The target was a HIT family protein from Marinilactibacillus.

Target sequence: MTDNVFAKIVAGEIPARKIYENEHVIAIMDLSQVTKGHTLVITKKQVRNIFDYDEELASNVFAAIPKIAKAIKNHNPEVKGLNILMNNEAVASQTVFHSHIHLLPRYGENDGFGLKWEDHSSDYTSEELDDIKANLIKALEGVK

Starting minibinder sequence: SDSWMENQRLMYSVLLEKYEAKKKGEPEDKAEEIARELLERNPGKKGVREQLAEFFEDNPASQELVDSYRN

Predicted starting complex, target first:
Amino acid sequence: MTDNVFAKIVAGEIPARKIYENEHVIAIMDLSQVTKGHTLVITKKQVRNIFDYDEELASNVFAAIPKIAKAIKNHNPEVKGLNILMNNEAVASQTVFHSHIHLLPRYGENDGFGLKWEDHSSDYTSEELDDIKANLIKALEGVK
Amino acid sequence: SDSWMENQRLMYSVLLEKYEAKKKGEPEDKAEEIARELLERNPGKKGVREQLAEFFEDNPASQELVDSYRN
């Protein structure tokens, strides 16, 4: 929708610390700075999230990301790595429904970011995993 | 927990509400309410206070709110 904050930033109606722009994306410093240099890659095209990407948009967005990522890594010798994440839908913590991808520079322990997860591999038999695999493959055949 | 996602959401909500109020020529009461919540969730976080001070640079009443959290 055209009323969201990222659409207004793309339109120049709301200011942001923009570090990159091409025909398809802008990159801005995120306001929260979860880690120092935390950057958002925001699509100029109004799409909700990954489920609305077509191949052309995906190619153009991802063509820009490595360049921005390298700049982030190189701007500060203390940057040791990078997390790239995209939150898709509210259950995955998407709160602005205009596509934006987080680039989070990593500095090591206590840098402001962490992933929380549990290993549930023991919950499944080989047959269940093969069934899940088959269902995923079948679903891919239906996607254009 | 989801605290950094909530801080991100609140930061962008302050911006959105501030510029919507400015567009309508209205007081920034909603933006100030959100800014107060953000400051209270992040006590002693100089960066949060300074960023909000920048957002409200053009509104003395809103700037006083942010300044009251200066430590």
């Amino acid at each position: 929708m055209t009323d969201n904050v990222f659409a207004k930033i793309v339109a120049g109606e709301i200011p942001a610390r923009k570090i990159y722009e091409n025909e398809h994306v802008i990159a801005i410093m995120d306001l929260s700075q979860v880690t120092k240099g935390h950057t958002l890659v925001i699509t100029k095209k109004q799409v909700r999230n990954i489920f609305d990407y077509d191949e052309e948009l995906a190619s153009n967005v991802f063509a820009a990301i490595p360049k921005i990522a390298k700049a982030i890594k190189n701007h500060n010798p203390e940057v040791k790595g990078l997390n790239i994440l995209m939150n898709n839908e509210a259950v995955a913590s998407q709160t602005v429904f205009h596509s934006h991808i987080h680039l989070l520079p990593r500095y090591g322990e206590n840098d402001g970011f962490g992933l929380k997860w549990e290993d549930h591999s023991s919950d499944y038999t080989s047959e269940e995993l093969d069934d899940i695999k088959a269902n995923l493959i079948k679903a891919l055949e239906g996607v254009k | 927990s989801d605290s950094w996602m909530e801080n991100q959401r609140l930061m962008y909500s302050v911006l959105l509400e501030k510029y919507e109020a400015k567009k309508k020529g209205e007081p920034e009461d909603k933006a100030e309410e959100i800014a107060r919540e953000l400051l209270e969730r992040n006590p002693g976080k100089k960066g949060v206070r300074e960023q909000l001070a920048e957002f409200f640079e053009d509104n003395p009443a809103s700037q006083e709110l942010v300044d009251s959290y200066r430590n």

All structures and binding effects described here were computed, and none was measured.

The first mutant changed Y to R at position 12 and E to D at position 54. In binder helix 1, Y12 lay against target V5, F6, D30 and L31, with hydrogen bonds to D30 and the L31 backbone. In helix 3, E54 formed a salt bridge with target R17. The mutant was predicted to bind far worse and was dropped. It could not be placed reliably on the target. Arginine may have suited the largely nonpolar patch poorly, or the shorter aspartate may have fallen short of R17.

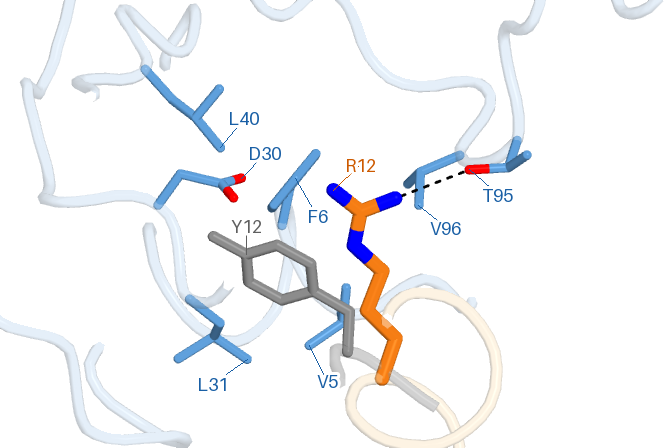
Y to R at position 12 near target V5, F6, D30 and L31, with the old side chain gray, the new one orange and target residues blue. Only one of the repeated predictions is pictured each time, with dashes for its possible hydrogen bonds; the text goes by what most predictions agree on, which may be fewer bonds.

The starting design, still the parent, next received W to Y at position 4 and M to I at position 11, both in helix 1. W4 had touched target V34, H102 and F113, and M11 had touched target L31. The pair was predicted to be harmless but was not kept. Y4 retained only V34, I11 still met L31, and binder K23 gained a salt bridge with target E13. A smaller aromatic ring and another nonpolar side chain apparently sufficed.

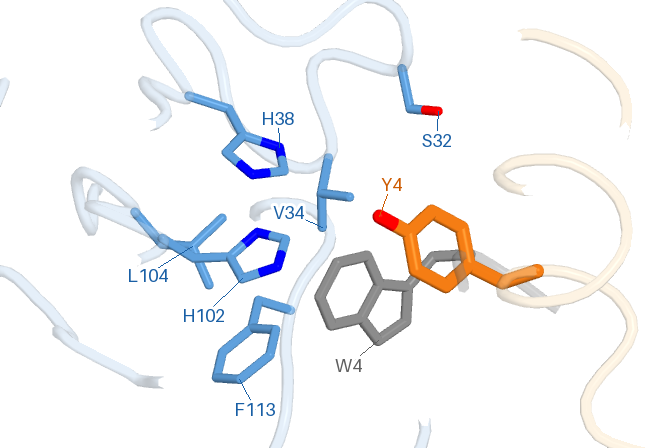
W to Y at position 4, with target V34, H102 and F113.

M to V at position 5 was paired with Q to R at position 8. In helix 1, M5 rested on target S93, while Q8 lay against target D30 and hydrogen-bonded to it. These substitutions were predicted to improve binding, and the mutant became the parent. The valine kept the S93 contact, and R8 formed a salt bridge with D30 and a hydrogen bond to target T95. Charge pairing was a plausible cause, although neither substitution was tested alone.

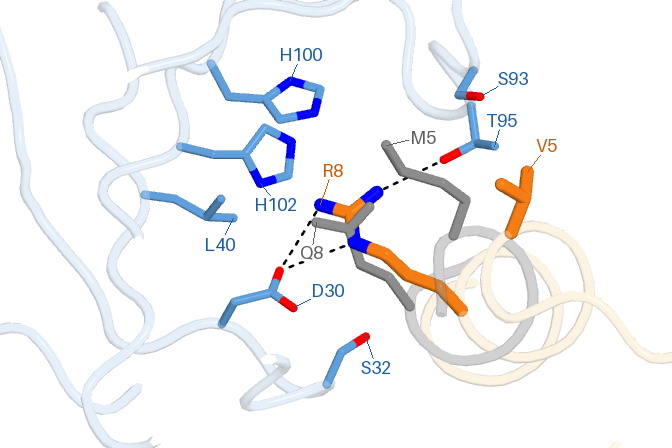
Q to R at position 8 and M to V at position 5, with target D30, S93 and T95.

The same sites then changed again, V to S at position 5 and R to Q at position 8, replacing the valine on target S93 and the arginine that engaged target D30 and T95. The result was a poorer predicted binder, so the parent stood. S5 only grazed S93 and T95, and Q8 offered D30 a neutral hydrogen bond. Losing the charge pair, the valine's packing or both seemed to outweigh new contacts from binder D2 to target S93 and binder W4 to target H102.

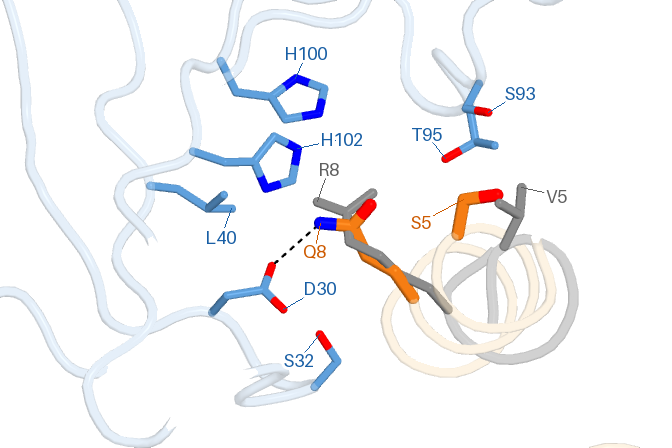
R to Q at position 8 and V to S at position 5, with target D30, S93 and T95.

Another mutant combined W to Y at position 4 with Q to V at position 51. In this parent W4 touched target V34, while Q51, in helix 3, leaned on target L31 and hydrogen-bonded to its backbone. Predicted binding hardly moved, and the parent was retained. Y4 reached target S32 and V34, whereas V51 made no lasting contact, suggesting that this backbone hydrogen bond was dispensable.

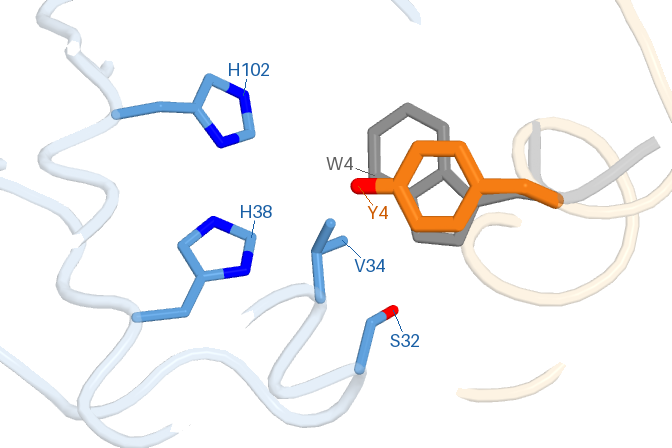
W to Y at position 4, with target S32 and V34.

Farther along helix 1 came Y to V at position 19 and E to W at position 20. Y19 had covered target I14 and P15, and E20 had formed a salt bridge with target K8 while lying near the like charge of target D3. The predicted effect was strongly negative, and neither change was kept. No dependable bound arrangement emerged. Valine may have been too small to cover the nonpolar patch, or tryptophan too bulky for its charged surroundings.

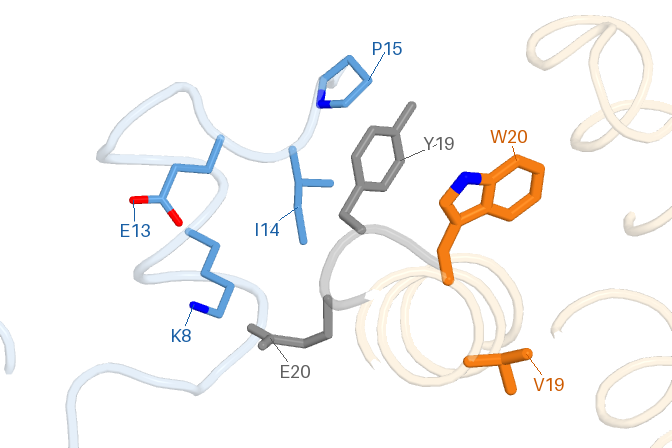
Y to V at position 19 and E to W at position 20, overlaid on the parent's pose, with target K8, I14 and P15.

R to K at position 9 and E to D at position 20 preserved both charges. R9, in helix 1, had rested on target T95, and E20 had paired with target K8. The mutant was predicted to bind about as well as the parent, which stayed in place. K9 still met T95, and binder R8 added packing against target D30, but the shorter D20 had no stable partner. The salt bridge to K8 therefore appeared inessential.

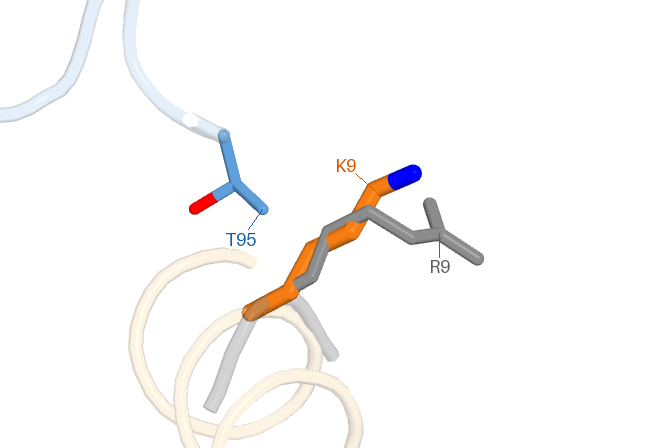
R to K at position 9, with target T95.

The middle of helix 1 then received Y to I at position 12 and L to M at position 15. Y12 had contacted target V5, F6 and L31 and hydrogen-bonded to D30 and the L31 backbone, while L15 had touched target I14 and L31. The predicted effect was neutral, and the pair was not carried forward. I12 met target V5 and V96, and M15 met target V5 and L31. Binder W4 gained target H102, while binder E20 lost its salt bridge. Nonpolar packing could apparently compensate for the tyrosine's hydrogen bonds.

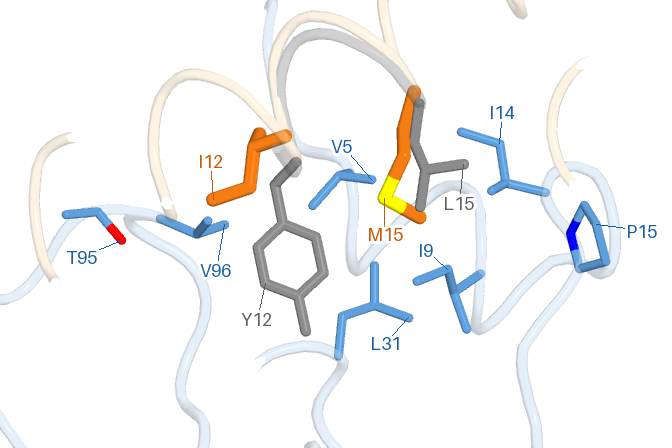
Y to I at position 12 and L to M at position 15, with target V5, I14, L31 and V96.

W to F at position 4 came with A to E at position 61. W4 lay on target V34, whereas A61, in helix 4, had no regular contact with the target. Together they were predicted to be harmless, and the parent was unchanged. F4 touched target S32 and V34, and E61 found no partner. As with tyrosine, a single aromatic ring seemed enough at position 4.

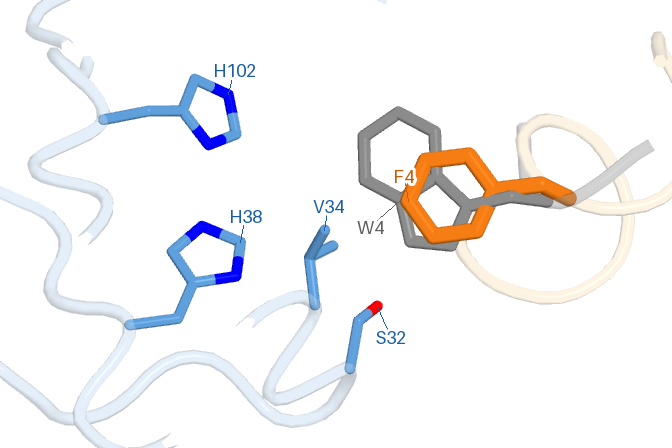
W to F at position 4, with target S32 and V34.

Y to H at position 12 and L to E at position 15 replaced the tyrosine beside target V5, F6, D30 and L31 and the leucine on target I14 and L31. This mutant was a far poorer predicted binder and was discarded. Its placement was too uncertain for contacts to be read. Since isoleucine and methionine had been tolerated here, the likely problem was the cost of burying polar or charged groups against a hydrophobic surface.

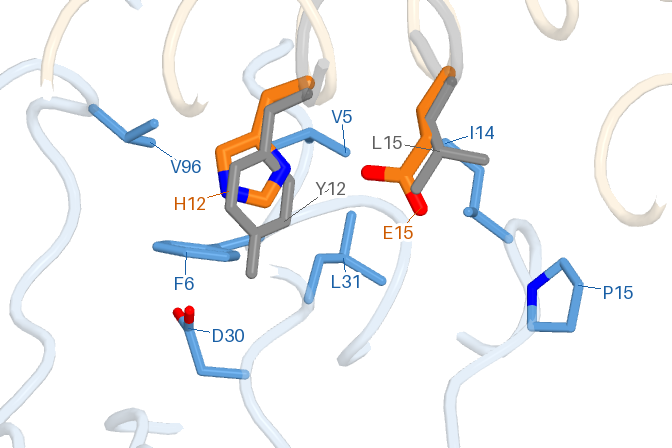
Y to H at position 12 and L to E at position 15, with target V5, F6, I14 and L31.

Next were Y to R at position 19 and E to Q at position 54. The tyrosine had lain over target I14 and P15, and the glutamate had paired with target R17. The substitutions were predicted to impair binding severely and were dropped. No trustworthy complex was obtained. Loss of the ring, the charge pair or both could have been responsible, as neither position was ever changed alone.

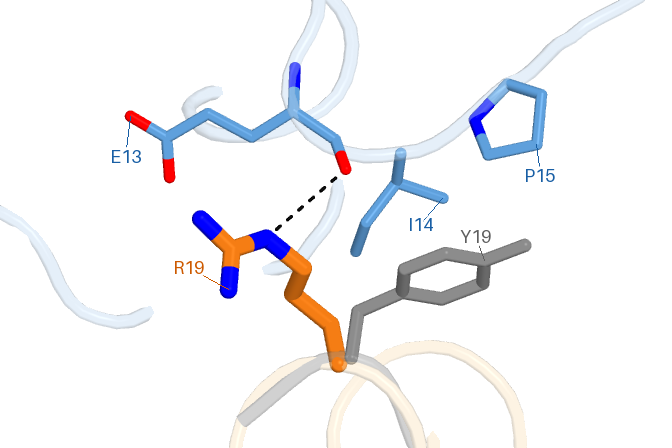
Y to R at position 19, with target E13, I14 and P15.

L to F at position 16 was combined with Q to N at position 51. L16, in helix 1, had touched target V5 and K8, and Q51 had both packed against target L31 and bonded to its backbone. The mutant was predicted to bind better and became the parent. F16 spread across target D3, N4, V5 and K8, while N51 kept only the hydrogen bond. The ring's broader coverage may have helped, though its share could not be separated from the asparagine's.

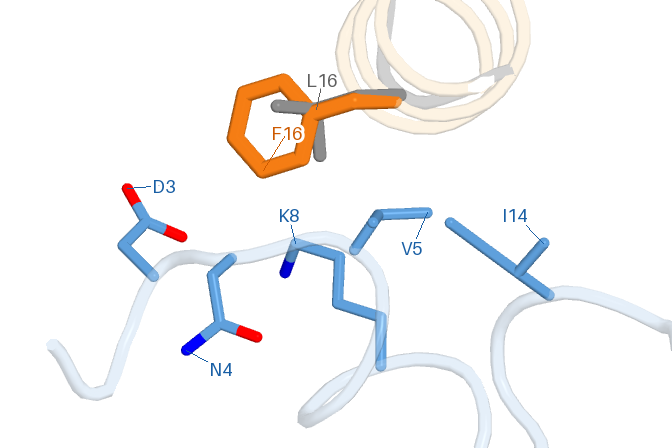
L to F at position 16, with target D3, N4, V5 and K8.

In helix 3, V to I at position 48 and R to W at position 49 altered residues with no persistent target contact. The predicted effect was positive, and both substitutions passed into the new parent. Neither I48 nor W49 engaged the target steadily, so the contacts did not explain the gain. Altered packing within the binder was one possibility.

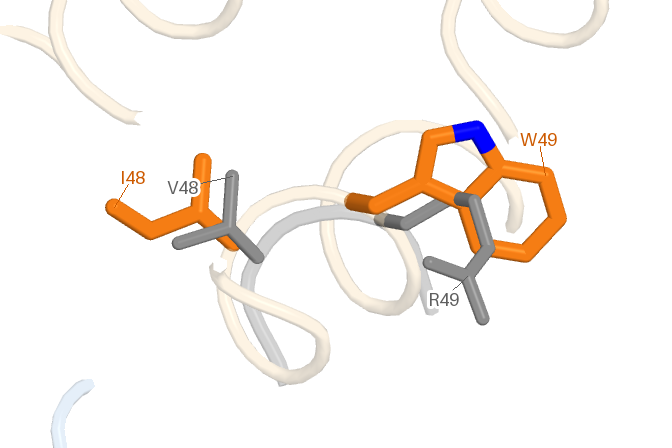
V to I at position 48 and R to W at position 49, with no target residue near enough to show.

K to A at position 18, in helix 1, and E to D at position 50, in helix 3, also involved residues without a stable target partner. The pair was predicted to be harmful and was not kept. The replacements likewise had no partner, but binder E20 stopped packing against target K8. The cause was unclear, though aspartate's weaker preference for helices may have contributed.

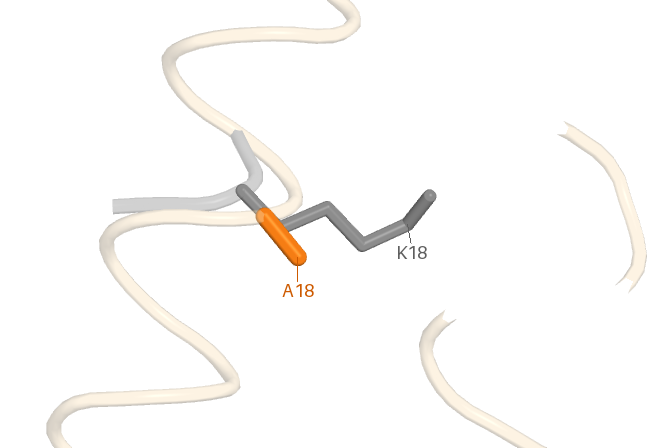
K to A at position 18, with no target residue near enough to show.

W to N at position 4 accompanied L to I at position 15. In this parent W4 lay against target S32, V34 and H102 and hydrogen-bonded to S32, while L15 touched target I14. The mutant was predicted to bind much worse, and the parent stood. Binder N4 had no firm contact, I15 touched target I14 and L31, and binder F55 shifted from target L31 to P15. Because tyrosine and phenylalanine had been tolerated at position 4, loss of the ring seemed the likelier cause, although the branched isoleucine could also have mattered.

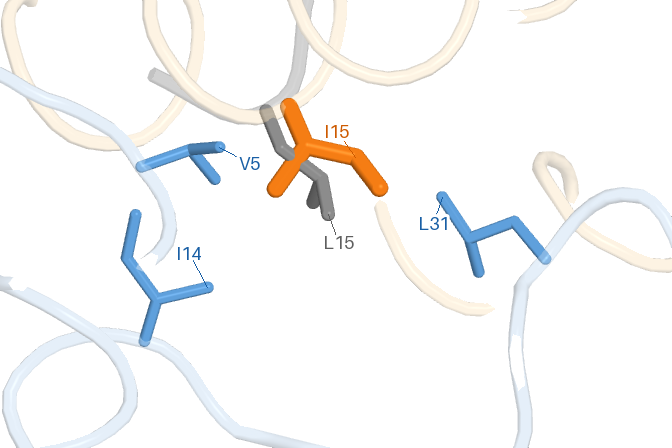
L to I at position 15, with target V5, I14 and L31.

In helix 1, M to L at position 11 was paired with S to D at position 13. M11 had rested on target L31, and S13 had no consistent target contact. Predicted binding was about the same, and neither substitution was adopted. L11 still met L31, D13 remained unengaged, and binder R8 added packing against target D30 and S32. Position 11 seemed to accept several nonpolar side chains of similar size.

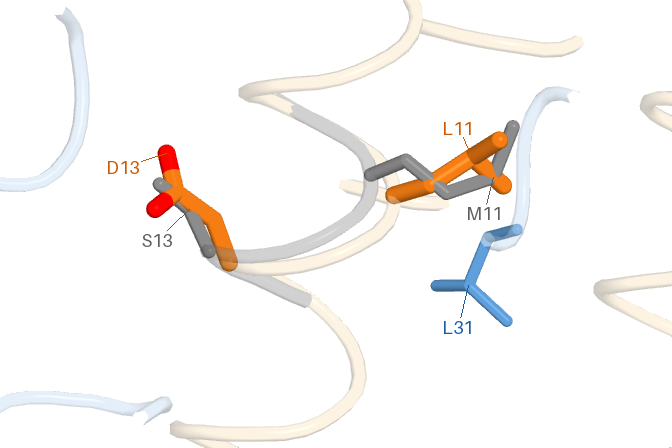
M to L at position 11 and S to D at position 13, with target L31.

The best design thus carried M to V at position 5, Q to R at position 8, L to F at position 16, V to I at position 48, R to W at position 49 and Q to N at position 51. It was predicted to bind far better than the starting design, and its interface was modelled with moderate confidence.

Final sequence: SDSWVENRRLMYSVLFEKYEAKKKGEPEDKAEEIARELLERNPGKKGIWENLAEFFEDNPASQELVDSYRN

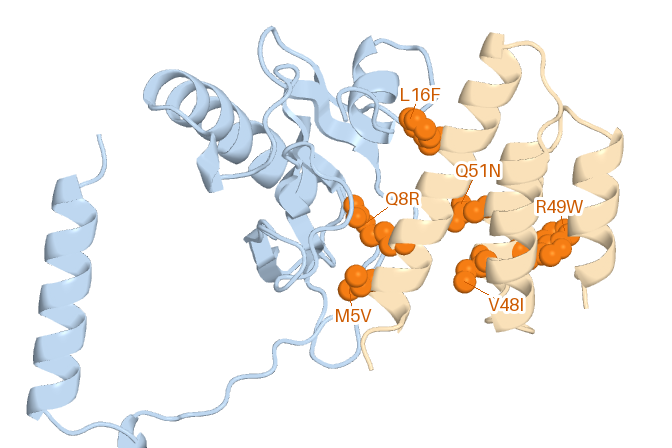
The final complex, with the target pale blue, the binder pale orange and side chains that differ from the start as orange spheres.

Overall, the predictions favored a largely hydrophobic face on binder helix 1. It had an aromatic ring at position 4 against target V34, and nonpolar or aromatic side chains at positions 11, 12 and 15 around target V5, I14 and L31. Predicted gains came with arginine at position 8 facing target D30, together with valine at 5, and with phenylalanine at 16 over target D3, N4, V5 and K8, together with asparagine at 51. Isoleucine at 48 and tryptophan at 49 were favored as a pair, for no reason visible at the interface.

The predictions also favored keeping binder Y19 over target I14 and P15, and binder E54 opposite target R17, although that evidence came only from paired substitutions. The salt bridge from position 20 and the hydrogen bonds from positions 12 and 51 appeared more expendable. The changes to avoid were those found in the poorest predicted binders: a small polar residue at position 4, charged or strongly polar residues at 12 and 15, loss of the ring at 19, tryptophan at 20, and a shortened or neutral side chain at 54.